Shaping a minibinder against an MqsA family antitoxin

The target, a type II toxin-antitoxin system MqsA family antitoxin from the Telluria group: MDGKQKPPSSSDSTTSPSSSSPSTLFDARCAYCGEAGLEVRRVTRHFGRNEHLLLIENIPLYHCPHCAADYFSAQTMHEIERIKSQRLTLAVPRSVPIAEFRS

The starting design, an 85-residue helical minibinder: QSAERELERAFRELERQNRELYRRYRRKGISSKEFIKQFFALMEAFARRQRRFLREIRSERALRKVRRQARVLKRLQEEFLELIQ

A model of the two together, with the target as the first chain:
């Protein structure tokens, strides 16, 4: 009668599906310090303002935990430039609520 | 000491070269593709110096200097992204 059995509980970590865990790129080396362990994160950046606001989501940003560099690859920079120059065909319009702070 | 001074000189030169590159782009003297190419070339040239420094000076002080430079390099990239049209 030693039948008290609990499944191993993994529920104390509040692991909601979070989209923000960095992934390690095996064998990738930091462009600056040269150390392995380069991580990739997906980030959103906004450009312009008001009616000309553009959001670009899911941009790969490289992060080096050794030297703390954060950088975009040249390929990513070219793609950002392309999206900005072709925003009328590449971006999907969406309504955004705007609030104005008044005091 | 000599390696640290060399890296600092290279970093100040990188900052100057980036300012001139951004100025040329703003005046429409180069295309976006050329702007990206030259920006990346400047960053790679500096990165080679930084890697040499870290190989020669393996210390926490040297790593702290490199991490401080990384914050400025990030700012240069964010300014670059704002400029691209």
């Amino acid at each position: 009668m030693d039948g008290k059995q609990k499944p191993p509980s993994s529920s104390d970590s509040t692991t909601s599906p979070s989209s923000s865990s960095p992934s390690t790129l095996f064998d990738a080396r930091c462009a600056y310090c040269g150390e392995a362990g380069l991580e990739v994160r997906r980030v959103t950046r906004h450009f312009g303002r008001n009616e000309h606001l553009l959001l670009i989501e899911n941009i790969p940003l490289y992060h080096c935990p050794h030297c703390a560099a954060d950088y975009f690859s040249a390929q990513t920079m070219h793609e950002i430039e392309r999206i900005k120059s072709q925003r009328l065909t590449l971006a999907v319009p969406r309504s955004v609520p705007i609030a104005e702070f008044r005091s | 000491q000599s390696a640290e001074r060399e890296l600092e000189r290279a970093f100040r030169e990188l900052e100057r070269q980036n300012r001139e590159l951004y100025r040329r782009y703003r005046r429409k003297g180069i295309s976006s593709k050329e702007f990206i190419k030259q920006f990346f070339a400047l960053m790679e040239a500096f990165a080679r110096r930084q890697r040499r420094f870290l190989r020669e000076i393996r210390s926490e002080r040297a790593l702290r200097k490199v991490r401080r430079q990384a914050r400025v390099l990030k700012r240069l990239q964010e300014e670059f992204l704002e400029l691209i049209q």

The site combined target loops bearing Tyr32, Cys33, His66 and Cys67, a strand from Ala68 to Tyr71, and a helix presenting Ala74, Met77, His78, Glu81 and Lys84, with Phe47 and Phe72 adding hydrophobic surface. The binder met it with its second and third helices. All structures and binding changes here were computed, not measured in the lab. Each candidate was made from the parent sequence, meaning the best design up to that point.

It seemed from the prediction that F39M/R51K/L63Q left affinity far lower than in the starting design. In the binder's second helix, Arg51 had hydrogen-bonded to the backbone of target Ala31, whereas lysine only lay against that loop. In the third, Leu63 had covered target His66 and Cys67, while the polar glutamine just grazed His66. Met39 added little contact. Either loss could have mattered, and the start remained the parent sequence.

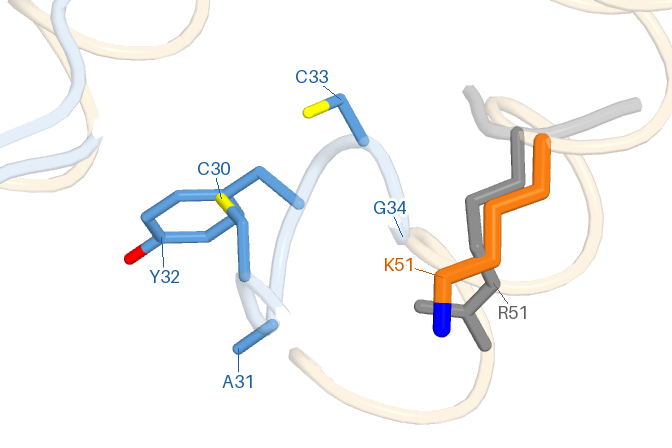
Binder mutation R51K, with the old side chain gray, the new one orange, and target residues Cys30 to Gly34 blue. Each close-up shows one of several predicted models, with close polar atoms joined by dashes; the text follows the consensus of the predictions, so the two can differ.

In terms of predicted binding, S32D/F40N/L73V was an improvement over the parent sequence. Binder Phe40 had rested on target Ala74; asparagine kept that contact and added a hydrogen bond to target His78. Val73 still met target Tyr32, Asp32 loosened contact with target Glu81, and binder Gln50 gained a bond to the Tyr32 backbone. A small amide plausibly suited the neighbouring histidine better than a phenyl ring, although no mutation was tested alone. All three were carried forward.

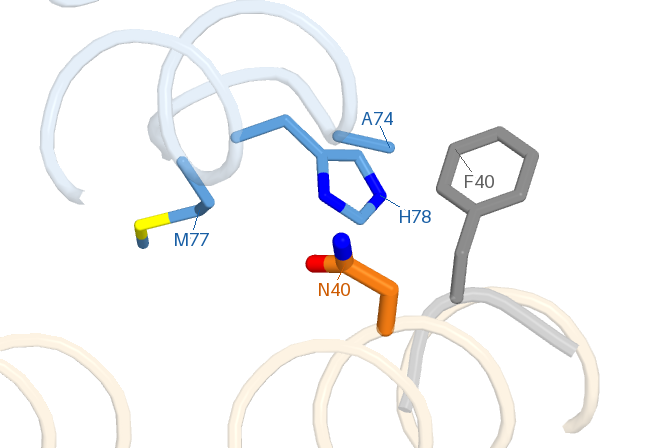
Binder mutation F40N beside target Ala74, Met77 and His78.

Set against this new parent sequence, the R51N/L81I candidate was predicted to bind about equally well, and it was not kept. Binder Asn51 gave up arginine's bond to target Ala31, but stayed on Cys33 and made a main-chain hydrogen bond with target Tyr32. Ile81, in the third helix, covered target Phe72 and Met77 as leucine had. Arginine was therefore apparently dispensable at position 51.

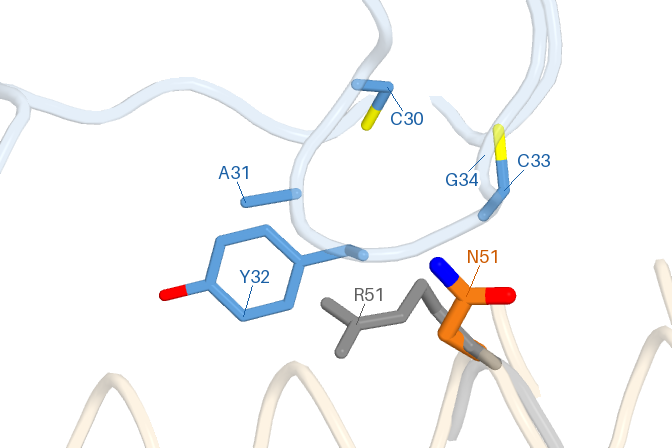
Binder mutation R51N beside target Ala31, Tyr32 and Cys33.

In comparison to the parent sequence, the binder carrying F46Y/L63M showed little change in computed affinity and was set aside. Tyr46, in the second helix, kept an aromatic ring against target Tyr32. Met63 held on to target Cys67, though not His66. Both mutations preserved the general character of the side chain, which probably explained the tolerance.

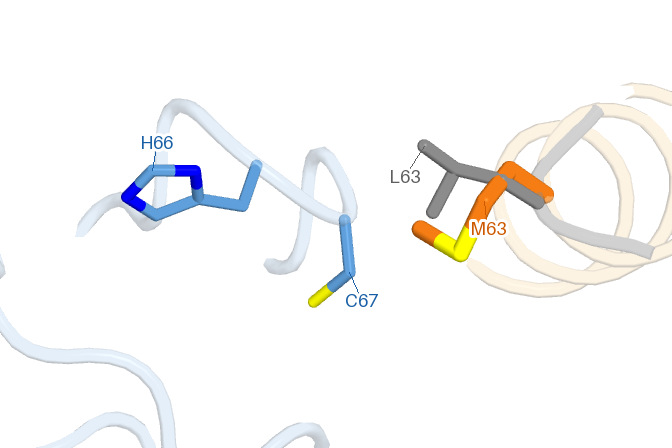
Binder mutation L63M with target His66 and Cys67.

Modelled next was N40S/R67E/K74L, and it appeared to impair binding. The shorter Ser40 lost the bond to target His78. Arg67, in the binder's third helix, had bonded to the backbone of target His66 and lain along Cys67 and Ala68; glutamate kept only Ala68. Leu74 met target Asp70 and Phe72. The whole binder also shifted, making the cost hard to assign to one mutation.

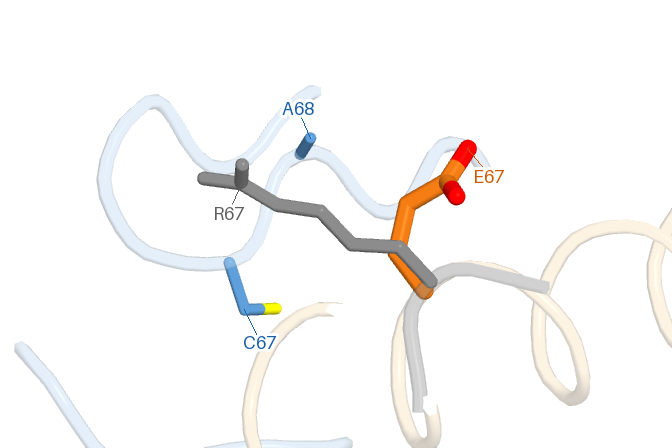
Binder mutation R67E near target Cys67 and Ala68, with the old binder laid onto the new pose.

Introducing F46L/Q50N/L63A into the binder greatly decreased its predicted affinity. In the parent sequence, Phe46 and Gln50 had both engaged target Tyr32, and Leu63 had covered target His66 and Cys67. The candidate could not be placed reliably on the target, so its contacts were unknown. Shrinking three side chains at once may have removed too much support from these loops.

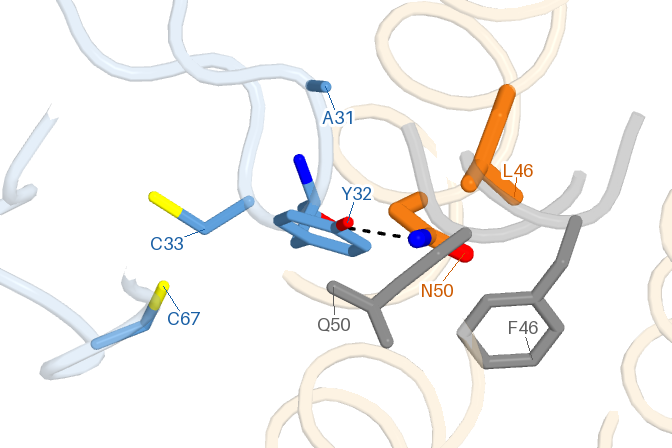
Binder mutations Q50N and F46L with target Ala31, Tyr32, Cys33 and Cys67.

The calculation suggested that Q50I/V73I/Q77V left affinity much lower. Binder Gln50 and Gln77 had hydrogen-bonded to the target backbone at Tyr32 and Phe72, respectively. Their replacements touched those same residues without the bonds, while Ile73 stayed on Tyr32. Hydrocarbon side chains cannot satisfy polar backbone groups, which offered a likely reason for the loss.

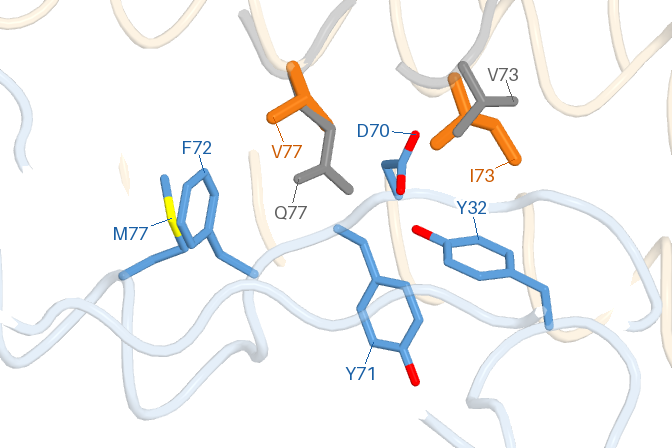
Binder mutations Q77V and V73I among target Tyr32, Tyr71, Phe72 and Met77.

For modelled binding, Q50N/K74E/I84K was a large step backward from the parent sequence. Asn50, one carbon shorter than glutamine, made no lasting contact. Glu74 formed a salt bridge with target Arg45 but brought a negative charge close to target Asp70. Near the binder's end, position 84 exchanged a bond with target Lys84 for bonds with target His46, and the pose moved. The new pairings seemingly could not offset the repulsion and lost contacts.

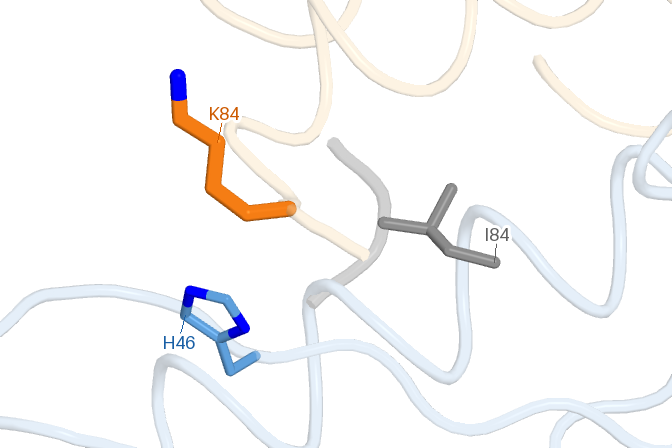
Binder mutation I84K near target His46, with the old binder superimposed on the new pose.

The R67Y/A70L/Q77H candidate, weighed against the parent sequence, was expected to bind far more weakly. All three mutations lay in the third helix. Tyr67 and His77 remained against the target but lost the backbone bonds to its His66 and Phe72. The larger Leu70 reached target Tyr32, Cys67 and Ala69, yet binder Asn40 and Gln50 also lost hydrogen bonds. Extra bulk appeared to be a poor substitute for well-placed polar groups.

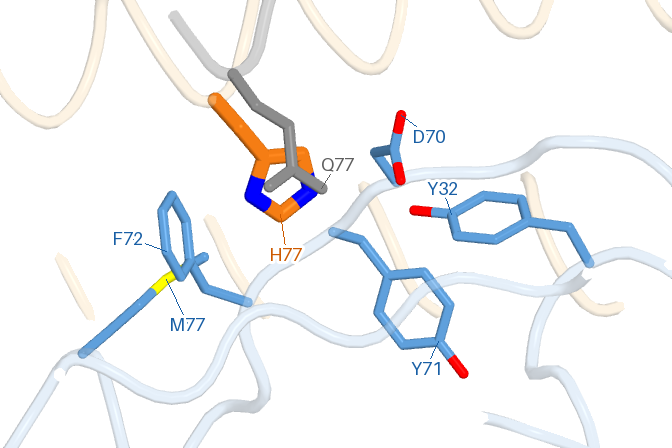
Binder mutation Q77H with target Tyr71, Phe72 and Met77.

Relative to the parent sequence, the binder carrying F46P/L63F showed a loss of predicted affinity. Pro46 no longer reached target Tyr32, and Phe63 touched target His66 but not Cys67. The bond from binder Asn40 to target His78 disappeared too. Proline lacks the backbone hydrogen that a helix uses, so it may also have disturbed the second helix.

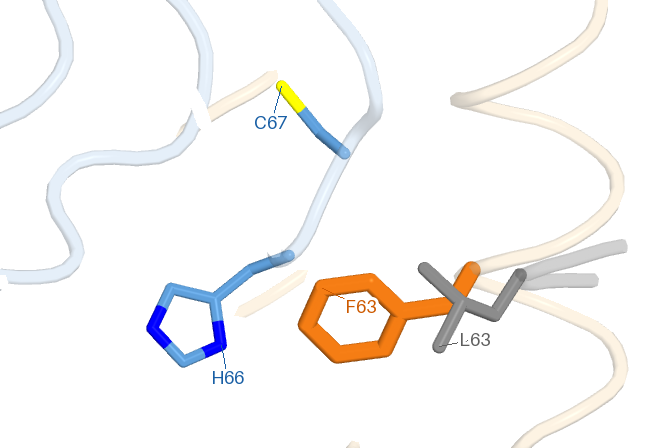
Binder mutation L63F beside target His66 and Cys67.

The model in this case carried F46N/F80P, which appeared to weaken binding. Binder Phe46 had leaned on target Tyr32, and Phe80 on target Met77; their replacements only brushed those partners. Losing two large hydrophobic faces was a plausible cause, as was placing proline in the third helix.

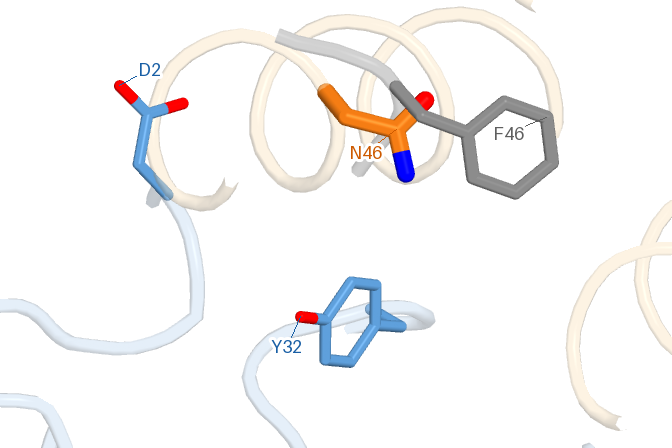
Binder mutation F46N with target Tyr32 and Asp2.

Introducing I36V/A47Q increased the binder's computed affinity. Both positions lay in the second helix. Val36 kept isoleucine's contacts with target Met77, His78 and Glu81. Where Ala47 had simply touched target Tyr32, glutamine hydrogen-bonded to it and also reached Ala31. Binder Gln77 gained a bond to the backbone of target Asp70 as well. The contacts pointed toward Gln47, though its effect was not isolated. Both mutations entered the parent sequence.

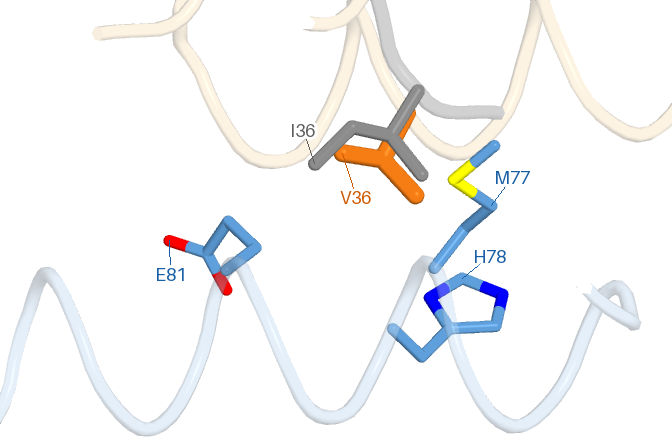
Binder mutation I36V against target Met77, His78 and Glu81.

It seemed that K33R/Q50A left predicted affinity about where it was, so the updated parent sequence stood. Binder Arg33 made lighter contact with target Glu81 than lysine had, and Ala50 could not bond to the backbone of target Tyr32. Binder Arg67 also lost its bond to target His66. Neither bond was apparently essential in this background, a caution against blaming earlier losses on a single contact.

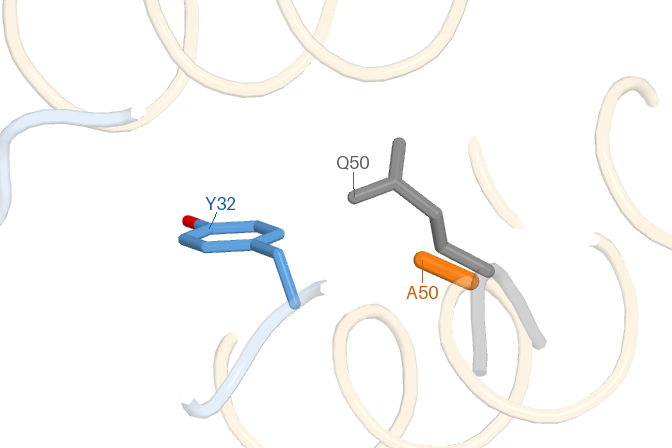
Binder mutation Q50A beside target Tyr32.

In terms of expected binding, S2R/K33R was neither a gain nor a loss, and it was not retained. Position 2, in the binder's first helix, had no lasting target contact with either side chain. Arg33 again only skimmed target Glu81, suggesting that lysine's closer contact there contributed little.

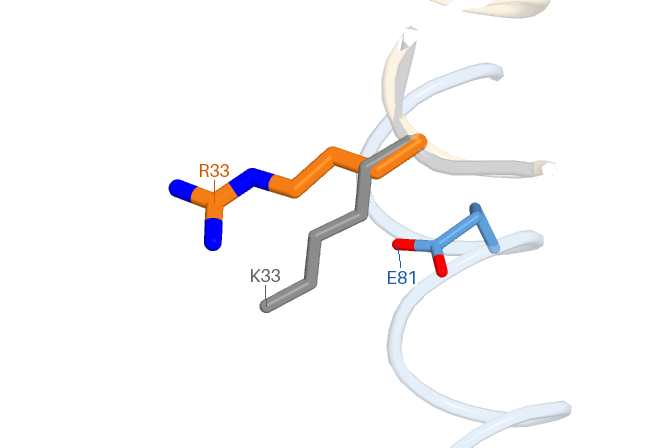
Binder mutation K33R beside target Glu81.

Compared with the parent sequence, the Q50Y/Q85N candidate was predicted to bind more weakly. Tyr50 lay against target Tyr32 without the backbone bond. The binder's terminal Gln85 had touched target Phe47 and bonded to target Lys84, whereas asparagine scarcely reached either. Since alanine had been tolerated at position 50, tyrosine's bulk or the loosened terminus seemed likelier causes than the missing Gln50 bond.

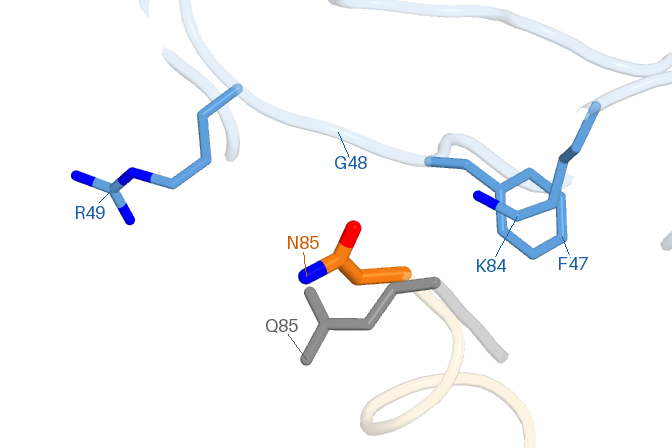
Binder mutation Q85N with target Phe47, Gly48, Arg49 and Lys84.

Next to the parent sequence, the binder carrying D32R/Q47F/K74H showed a large loss of modelled affinity. Binder Phe47 still covered target Ala31 and Tyr32 but could not make glutamine's hydrogen bond, and binder Phe46 and Gln50 lost their hold on Tyr32. His74 traded the salt bridge with target Asp70 for a bond to its backbone, while Arg32 settled against target Glu81 and Ser85. Disruption around Tyr32 was one reasonable explanation.

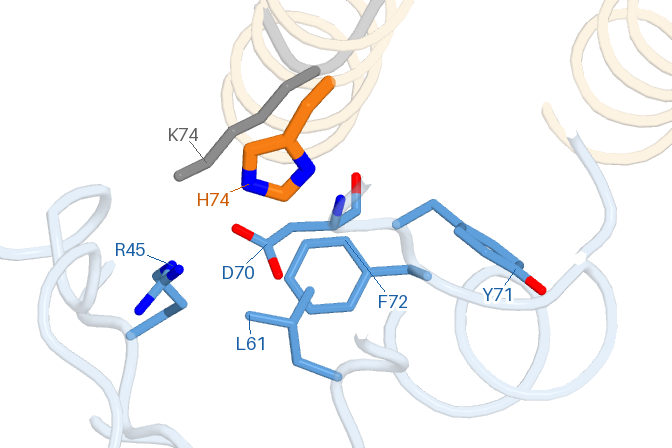
Binder mutation K74H near target Arg45, Asp70 and Phe72, with the old binder laid onto the new pose.

What was modelled here was K37R/R67N/E78Q, and it appeared to impair binding severely. Binder position 37 only grazed target His78 before and after, and position 78 had no stable contact either way. Asn67, however, lost the bond to target His66 and most of the contact with Cys67 and Ala68. That bond had been lost harmlessly before, so the long arginine's overall reach, including to Ala68, may have mattered more.

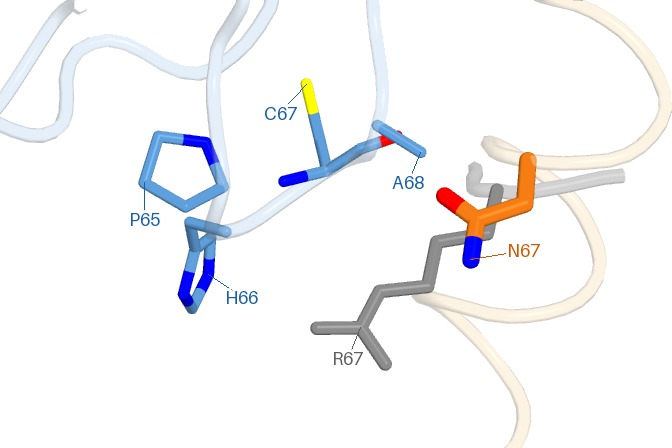
Binder mutation R67N alongside target Pro65, His66, Cys67 and Ala68.

Introducing K33R/M43V/K74S left the binder's predicted affinity essentially unchanged, and the parent sequence was kept. Arg33 and Val43 made only glancing contacts. Ser74 replaced the salt bridge to target Asp70 with a bond to its backbone, and binder Phe46 and Gln50 again let go of target Tyr32. Similar changes had accompanied D32R/Q47F/K74H, so that candidate's decline more probably came from the missing Gln47 bond or from its bulky new side chains.

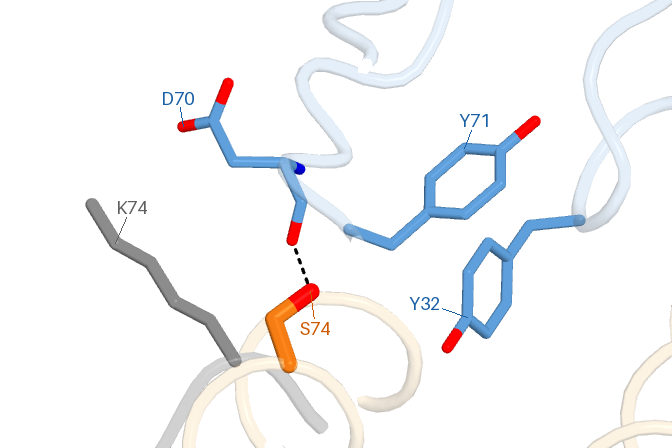
Binder mutation K74S with target Tyr32, Asp70 and Tyr71.

The best design overall carried S32D/I36V/F40N/A47Q/L73V and was predicted, with a confidently modelled interface, to bind far better than the start: QSAERELERAFRELERQNRELYRRYRRKGISDKEFVKQFNALMEAFQRRQRRFLREIRSERALRKVRRQARVVKRLQEEFLELIQ

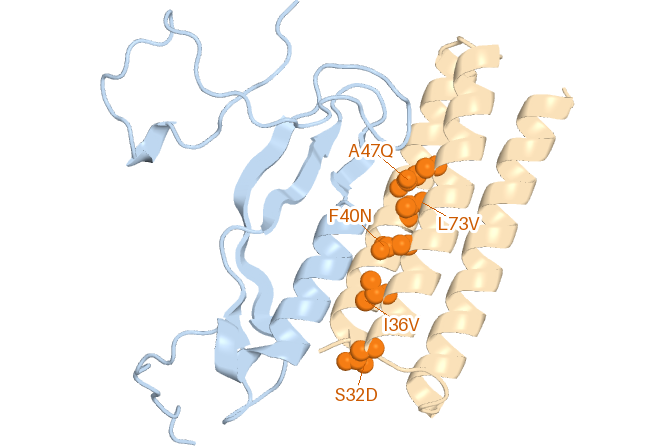
The whole final complex, with the target pale blue, the binder pale orange, and side chains that differ from the start as orange spheres.

Taken together, the predictions favored well-placed hydrogen-bonding side chains set among hydrophobic ones. On the binder's second helix, that meant amides: Asn40 for target Ala74 and His78, and Gln47 for target Tyr32. On the third, it meant the long Arg67 across target His66 to Ala68, and Gln77 for the target backbone at Asp70 and Phe72. Every candidate that replaced one of these four fared worse, although always with other mutations present.

Around them, the predictions favored an aromatic ring at binder position 46 by target Tyr32, leucine or methionine at 63 by target Cys67, and hydrophobic residues at 36, 80 and 81 over target Met77 and Phe72. Binder positions 33, 50, 51 and 74 each accepted a substitute, namely arginine, alanine, asparagine and serine in that order. The changes to avoid, as far as grouped mutations could show, were proline in the contacting helices, small or polar residues at 63, negative charge beside target Asp70, and nonpolar or ring-bearing replacements for the glutamines at 47 and 77.